Interviewer: What is the starting design, and how does it sit on its target?

Designer: It is a nanobody directed at the tellurite resistance protein TehB from Rhodobacterales. The structures and outcomes here are all computed, so any statement about binding is a prediction from a model, not a measurement.

Interviewer: The target sequence is: MRPAVPSTLQKYSESPLFDQDTVPDALLRDHNTKAGVWGLIVVSEGALTYLRDAHPAQIVTADAPAVIYPEEPHSVHPKGKVRFKVEFYRLPKEGEAE

The starting nanobody, numbered sequentially along the chain, is: QVQLQESGGGLVQAGGSLRLSCAASGNLSSNNYMGWYRQAPGKEREFVAGITSRGRSNYADSVKGRFTISRDNAKNTVYLQMNSLKPEDTAVYYCAVFLFSTRYGPWMTEYWGQGTQVTVSS

The two are predicted to dock like this:
Amino acid sequence: MRPAVPSTLQKYSESPLFDQDTVPDALLRDHNTKAGVWGLIVVSEGALTYLRDAHPAQIVTADAPAVIYPEEPHSVHPKGKVRFKVEFYRLPKEGEAE
Amino acid sequence: QVQLQESGGGLVQAGGSLRLSCAASGNLSSNNYMGWYRQAPGKEREFVAGITSRGRSNYADSVKGRFTISRDNAKNTVYLQMNSLKPEDTAVYYCAVFLFSTRYGPWMTEYWGQGTQVTVSS
Repeated sequence: MRPAVPSTLQKYSESPLFDQDTVPDALLRDHNTKAGVWGLIVVSEGALTYLRDAHPAQIVTADAPAVIYPEEPHSVHPKGKVRFKVEFYRLPKEGEAE
Repeated sequence: QVQLQESGGGLVQAGGSLRLSCAASGNLSSNNYMGWYRQAPGKEREFVAGITSRGRSNYADSVKGRFTISRDNAKNTVYLQMNSLKPEDTAVYYCAVFLFSTRYGPWMTEYWGQGTQVTVSS
């Protein structure tokens, strides 16, 4: 089963492509998105662990992307060599439909 | 608010070198990532190189071994040394800065420069 960002949301940004050596320290600690902002963790090589309070640890791979829910604290932790980015989605503001 | 100014672009023959600079003004958090992206006519913008505040860098496969990213934290400036340039490196090069928050701010805030043209002739 593929996790999905709601189809009514529009991608508006994405992070740099990170690897195990370039992931920002802030992402290794609990952090969250603003209200209304969803993320999709996209792994292109290797794996990482996605942690959320009160959830089992989730292994994220190219075949198993993960959804970041608005305001939900989380962290990511490389499992050895990995390449990944995060895509960000929200409802289009009036005039932002492109 | 962060503003970015690129410089160092221009016309160079294949095999030559250029060094791009990008100065950031404004308040940068200590937890940031600076990078270079490029966009050729008719193509999507693509990642070129990035560097963390601690100096760890990564590169697109197409530029590994030829390009080197570095930064001067005292000047809030990032550099891209571009060696062994090829015509396919022709593009507008954009500087970007990404700020990452902990639990009380936005996950990521991004700022982009105006771009600087790099043209590599054969």

Which residues meet?

Designer: CDR3 supplies much of the contact. Its W107 lies against target L27, H31, T33, V86 and F88, and hydrogen bonds to H31 and H74. Binder Y33, F98 and F100 together cover target P16, F18 and P24. In CDR2, R54 and R56 form salt bridges with target D25 and D21.

Interviewer: The first step swaps T to S at position 52, N to D at 58, F to W at 100 and M to Q at 108. What happens?

Designer: It underperforms badly in silico. In CDR2, T52 touched target T22 and N58 hydrogen bonded to the backbone of L17. In CDR3, F100 met target F18 and P24, and M108 met S15 and F88. The variant cannot be placed reliably, so no single swap can be blamed. The starting design stays.

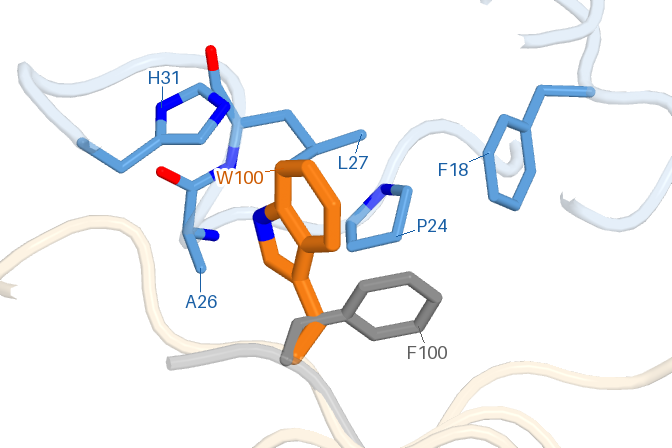
F to W at binder position 100 near target F18, P24, A26, L27 and H31, with the old side chain gray, the new one orange and target residues blue. Throughout, dashed lines are the polar contacts of just the one model drawn; the text goes by what most predictions agree on, which may be fewer bonds.

Interviewer: What about G to S at position 105, in CDR3?

Designer: That outperforms the start in silico and becomes the working design. Glycine only grazed target N32, while serine brushes N32, T33 and K34, and the pose shifts. Binder R56 gains a salt bridge to target D19, F100 reaches P16, and W107 reaches F18. Binder R54, N58 and P106 lose their links to target D25, L17 and K34. Serine is less flexible than glycine, so the benefit may come from reseating the loop.

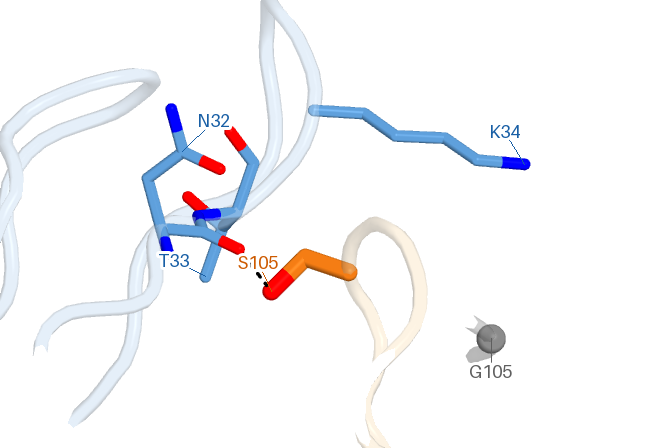
G to S at binder position 105, with target N32, T33 and K34.

Interviewer: And F to Y at position 100?

Designer: It underperforms by a wide margin in silico and is dropped. F100 lay against target P16, F18 and P24, and with tyrosine no dependable pose emerges. The only addition is a hydroxyl, which suggests this nonpolar patch has little room for it or no partner to satisfy it.

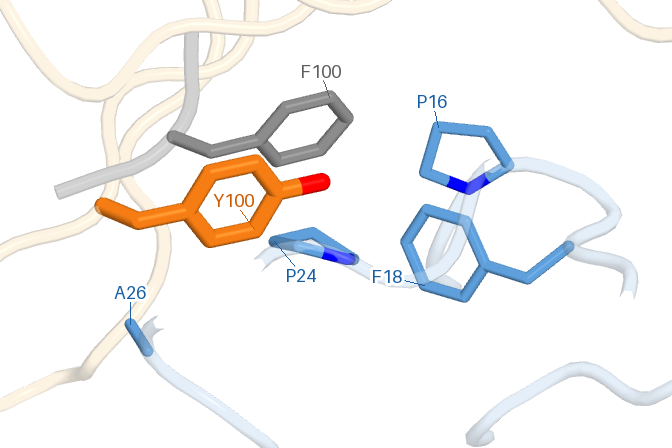
F to Y at binder position 100, with target P16, F18, P24 and A26.

Interviewer: Over in CDR1, how does Y to N at position 33 fare?

Designer: In silico it falls far below the working design, so tyrosine stays. Its ring rested on target P16, whereas the asparagine variant has no trustworthy placement. A small polar amide is probably a poor cover for proline's hydrocarbon ring.

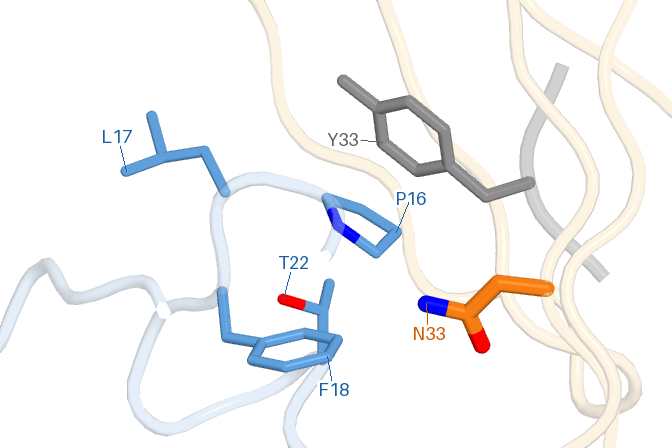
Y to N at binder position 33, with target P16, L17, F18 and T22.

Interviewer: Next come Y to F at position 33, R to Q at 56, F to H at 98 and S to R at 101. The result?

Designer: The set underperforms heavily in silico and is discarded. F33 adds target F18 to its P16 contact, H98 stays on P16, and R101 in CDR3 just reaches A26. Q56 still meets target D21 and hydrogen bonds to its backbone, but the salt bridges to D19 and D21 are gone. Binder F100 also loses P16, and W107 loses S15 and F18. Removing a positive charge beside acidic residues may hurt, but that swap is not isolated.

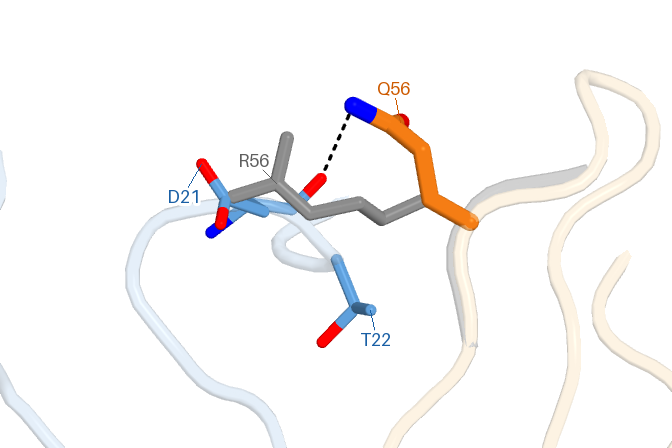
R to Q at binder position 56, with target D21 and T22.

Interviewer: Then N to D at position 31, Y to I at 33, F to H at 98 and P to N at 106?

Designer: Together they outperform the working design in silico, and all four carry forward. In CDR1, D31 extends a light touch on target P24 to D25 and A26, and I33 covers F18 as well as P16. H98 keeps P16, and N106 meets target K34 where proline had no lasting contact. In the framework, F47 gains target L17. Broader nonpolar coverage is a plausible reason, though the credit belongs to the group.

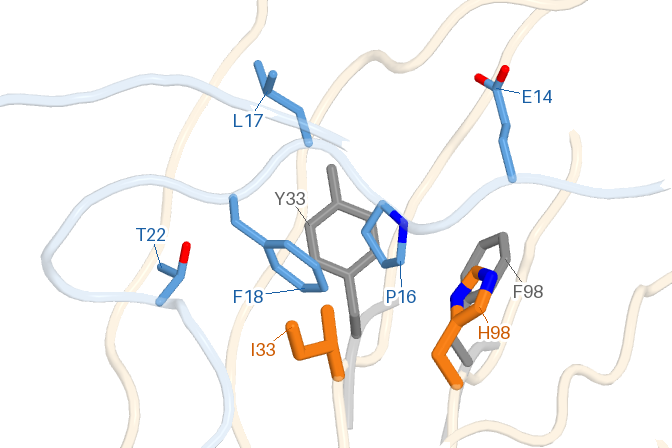
Y to I at binder position 33 and F to H at 98, with target E14, P16, L17, F18 and T22.

Interviewer: What follows from D to N at position 31, S to T at 57, Y to F at 59 and Y to L at 104?

Designer: This combination greatly underperforms in silico, and none of it is kept. N31 and, in CDR2, T57 lose their predecessors' faint contacts, while F59 retains a backbone hydrogen bond to target R83. In CDR3, L104 keeps the backbone bond to target N32 but leans on A26, R29 and H31. Binder W107 gains target P24 and loses H31 and V86, so leucine may be displacing it, though the other swaps could contribute.

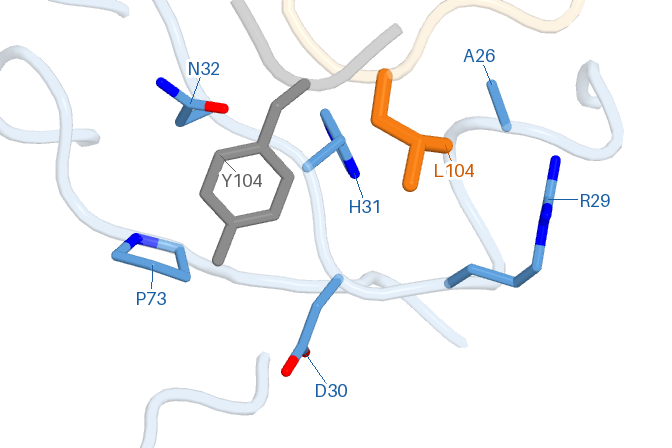
Y to L at binder position 104, with target A26, R29, D30, H31, N32 and P73.

Interviewer: How about T to A at position 102?

Designer: It is about level in silico, so threonine remains. This CDR3 residue had no persistent contact, and alanine only skims target A26. Binder N106 picks up contacts with target T33, K34 and V37, without a net predicted benefit.

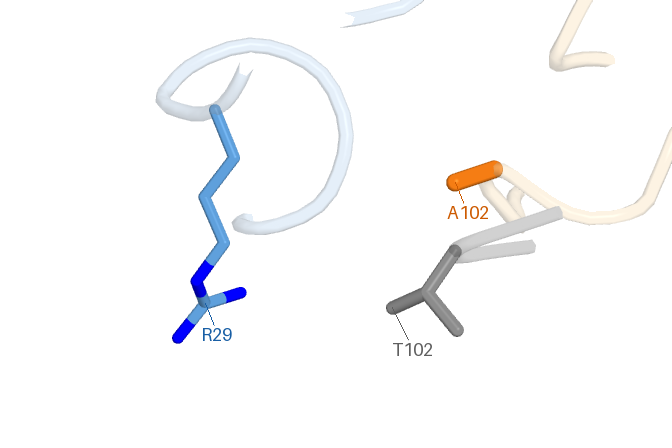
T to A at binder position 102, with target R29.

Interviewer: What does F to M at position 100 do?

Designer: It sharply underperforms in silico and is set aside. Methionine keeps target P24 and reaches A26, but gives up P16 and F18. Being hydrophobic is apparently not enough: a flexible chain seems unable to span the patch as a flat ring does.

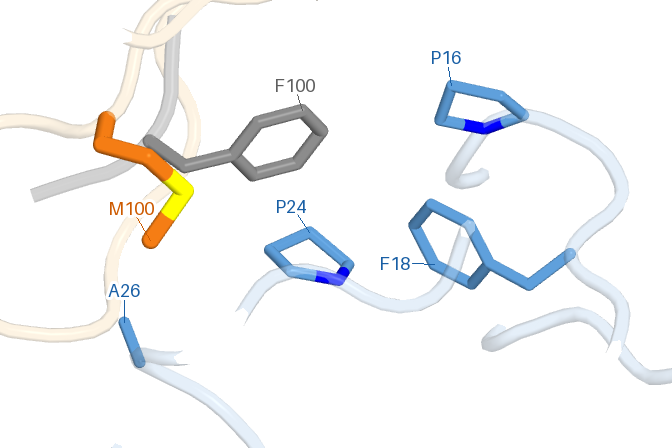
F to M at binder position 100, with target P16, F18, P24 and A26.

Interviewer: And S to T at position 105?

Designer: The two perform about equally in silico, and serine stays. Both rest against target K34, and the backbone hydrogen bond moves from target N32 to K34. The site seems to accept either small hydroxyl side chain.

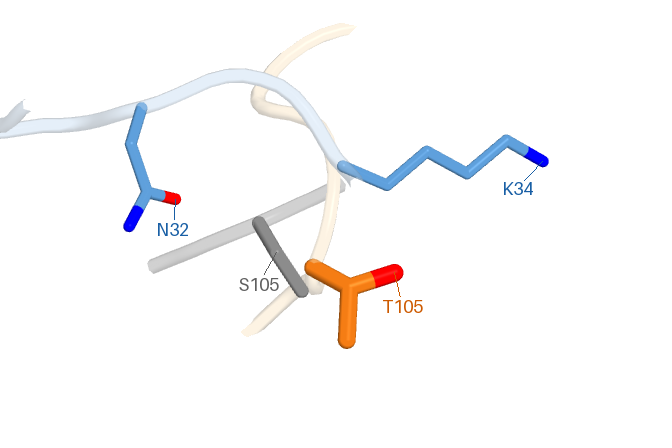
S to T at binder position 105, with target N32 and K34.

Interviewer: Where does H to L at position 98 lead?

Designer: To a design that strongly underperforms in silico, so histidine is retained. Leucine still touches target P16, but binder I33 loses P16, F47 loses L17, and Y59 loses its backbone bond to R83. A flat ring here may help seat the neighbouring residues in a way that branched leucine cannot.

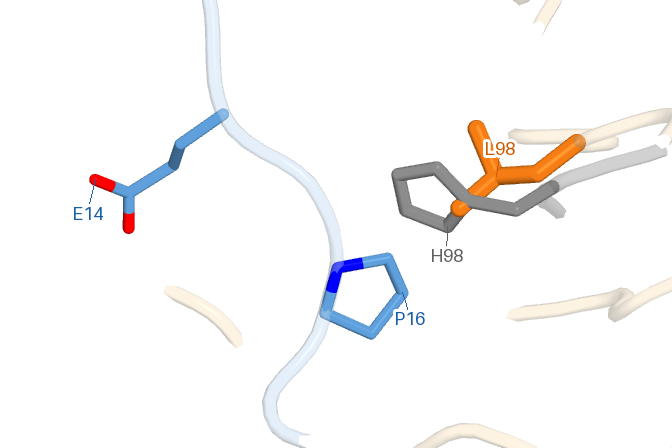
H to L at binder position 98, with target E14 and P16.

Interviewer: What about F to N at position 100?

Designer: In silico it underperforms severely and is not adopted. The model no longer settles on a pose. Asparagine is short and polar, and presumably cannot replace the ring's cover over target P16, F18 and P24.

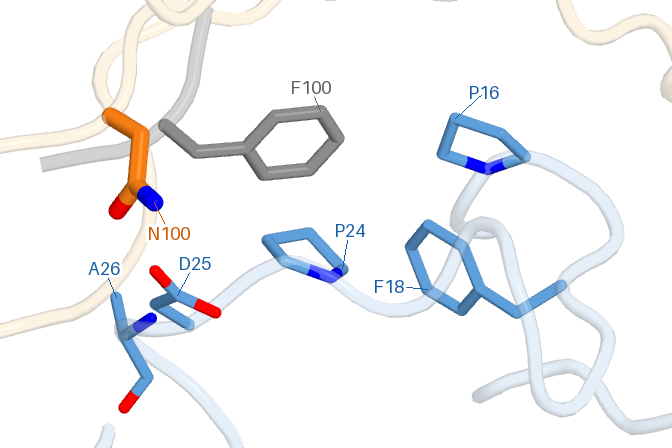
F to N at binder position 100, with target P16, F18, P24, D25 and A26.

Interviewer: Now S to L at position 57, Y to L at 104, W to Q at 107 and E to I at 110. How do they do?

Designer: They underperform drastically in silico, leaving the working design unchanged. S57 grazed target D19 and T22, Y104 met N32, W107 lay against L27, H31, V86 and F88, and E110 hydrogen bonded to S13. The variant's placement is too uncertain to read. Losing tryptophan's broad surface is a likely cause, but it cannot be separated from the rest.

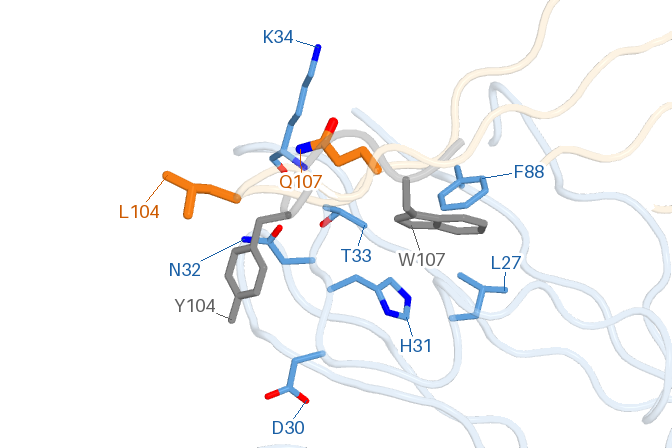
W to Q at binder position 107 and Y to L at 104, with target L27, D30, H31, N32, T33, K34 and F88.

Interviewer: And D to N at position 31, I to F at 33, H to F at 98 and T to S at 102?

Designer: They roughly match the working design in silico and are not taken up. N31 loses its light contacts, and S102 grazes target K34. F33 covers target P16 and F18 as isoleucine did, and F98 replaces histidine on P16. That fits a need for nonpolar bulk at 33 and a ring at 98, with some freedom in each.

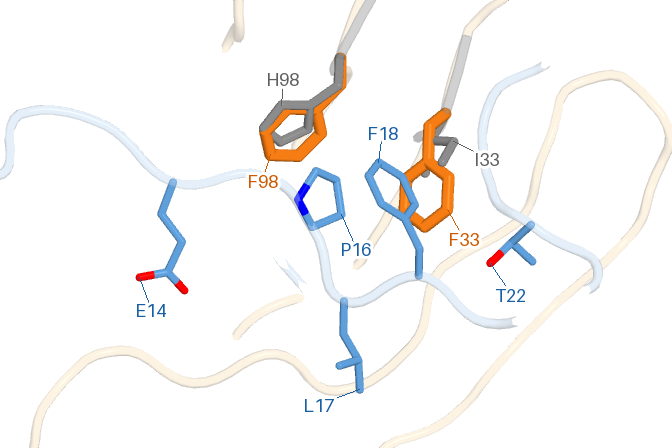
I to F at binder position 33 and H to F at 98, with target E14, P16, L17, F18 and T22.

Interviewer: Does S to N at position 101 change anything?

Designer: It makes little difference in silico, so serine stays. Serine only brushed target A26, and asparagine has no regular partner, so there was probably little to lose.

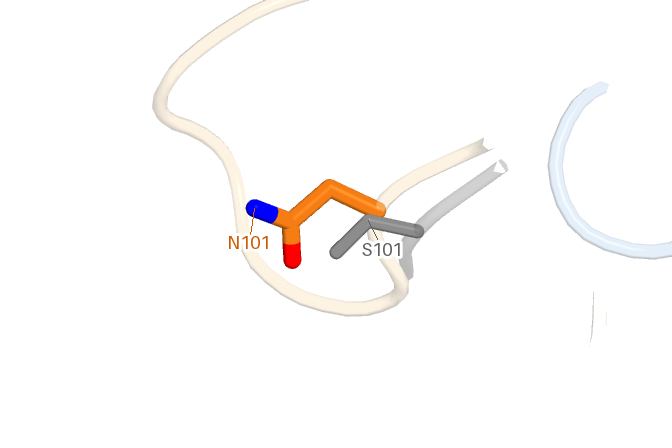
S to N at binder position 101, with no target residue close enough to draw.

Interviewer: What about Y to S at position 104?

Designer: Serine outperforms tyrosine in silico and joins the working design. Tyrosine lay against target N32 and shared a backbone hydrogen bond with it. Serine hardly touches N32, but binder W107 now makes a backbone bond to it. Less bulk may let CDR3 settle better. The new bond alone cannot explain the gain, since it also appeared with leucine at 98.

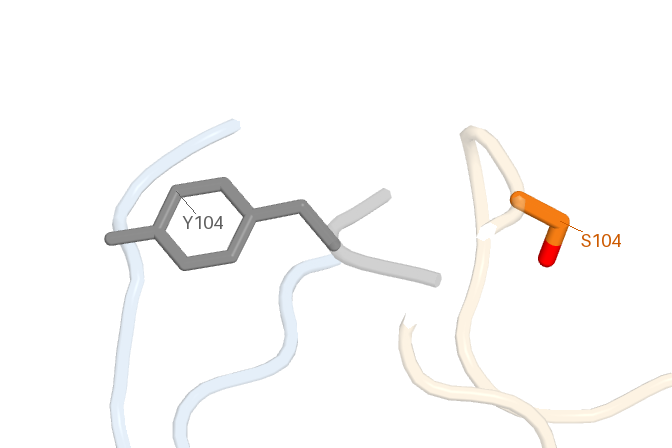
Y to S at binder position 104, with no target residue close enough to draw.

Interviewer: And R to K at position 56?

Designer: The result is close to a tie in silico, and arginine is kept. By now it only skims target D21 and T22, and lysine does likewise while preserving the charge.

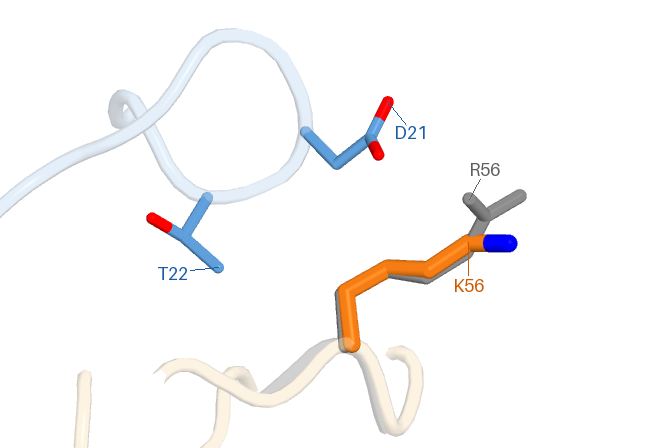
R to K at binder position 56, with target D21 and T22.

Interviewer: Which design comes out best overall?

Designer: The one carrying D31, I33, H98, S104, S105 and N106. It far outperforms the start in silico, with a confidently modelled interface. Its sequence is: QVQLQESGGGLVQAGGSLRLSCAASGNLSSDNIMGWYRQAPGKEREFVAGITSRGRSNYADSVKGRFTISRDNAKNTVYLQMNSLKPEDTAVYYCAVHLFSTRSSNWMTEYWGQGTQVTVSS

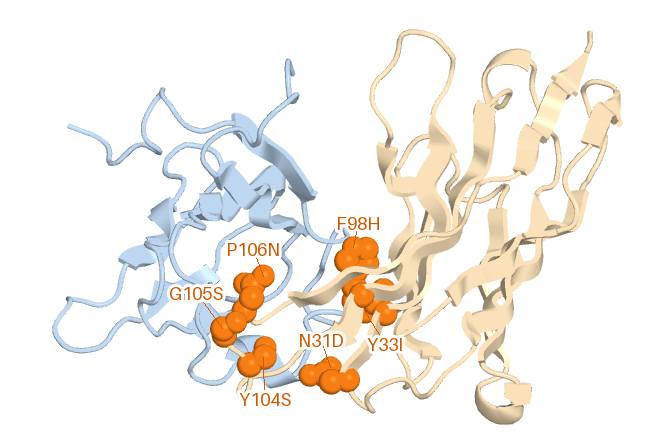
The whole final complex, with the target pale blue, the binder pale orange and side chains that differ from the start as orange spheres.

Interviewer: So what does this target want from a binder?

Designer: The predictions favor close cover of target P16, F18 and P24: phenylalanine at binder position 100, a sizeable nonpolar residue at 33, and a flat ring at 98. The best design also keeps W107 against target L27, H31, V86 and F88, with M108 alongside, although neither is tested alone.

Along target N32 to K34, the predictions favor small side chains, serine at 104 and serine or threonine at 105, with the CDR3 backbone supplying hydrogen bonds. Around the edge, the modelled complex pairs binder R54 with target D25, D61 with R83, and E110 with S13. Positions 56, 101 and 102 tolerate the modest single swaps tried. The predictions argue against tyrosine, methionine or asparagine at 100, asparagine at 33, and leucine at 98.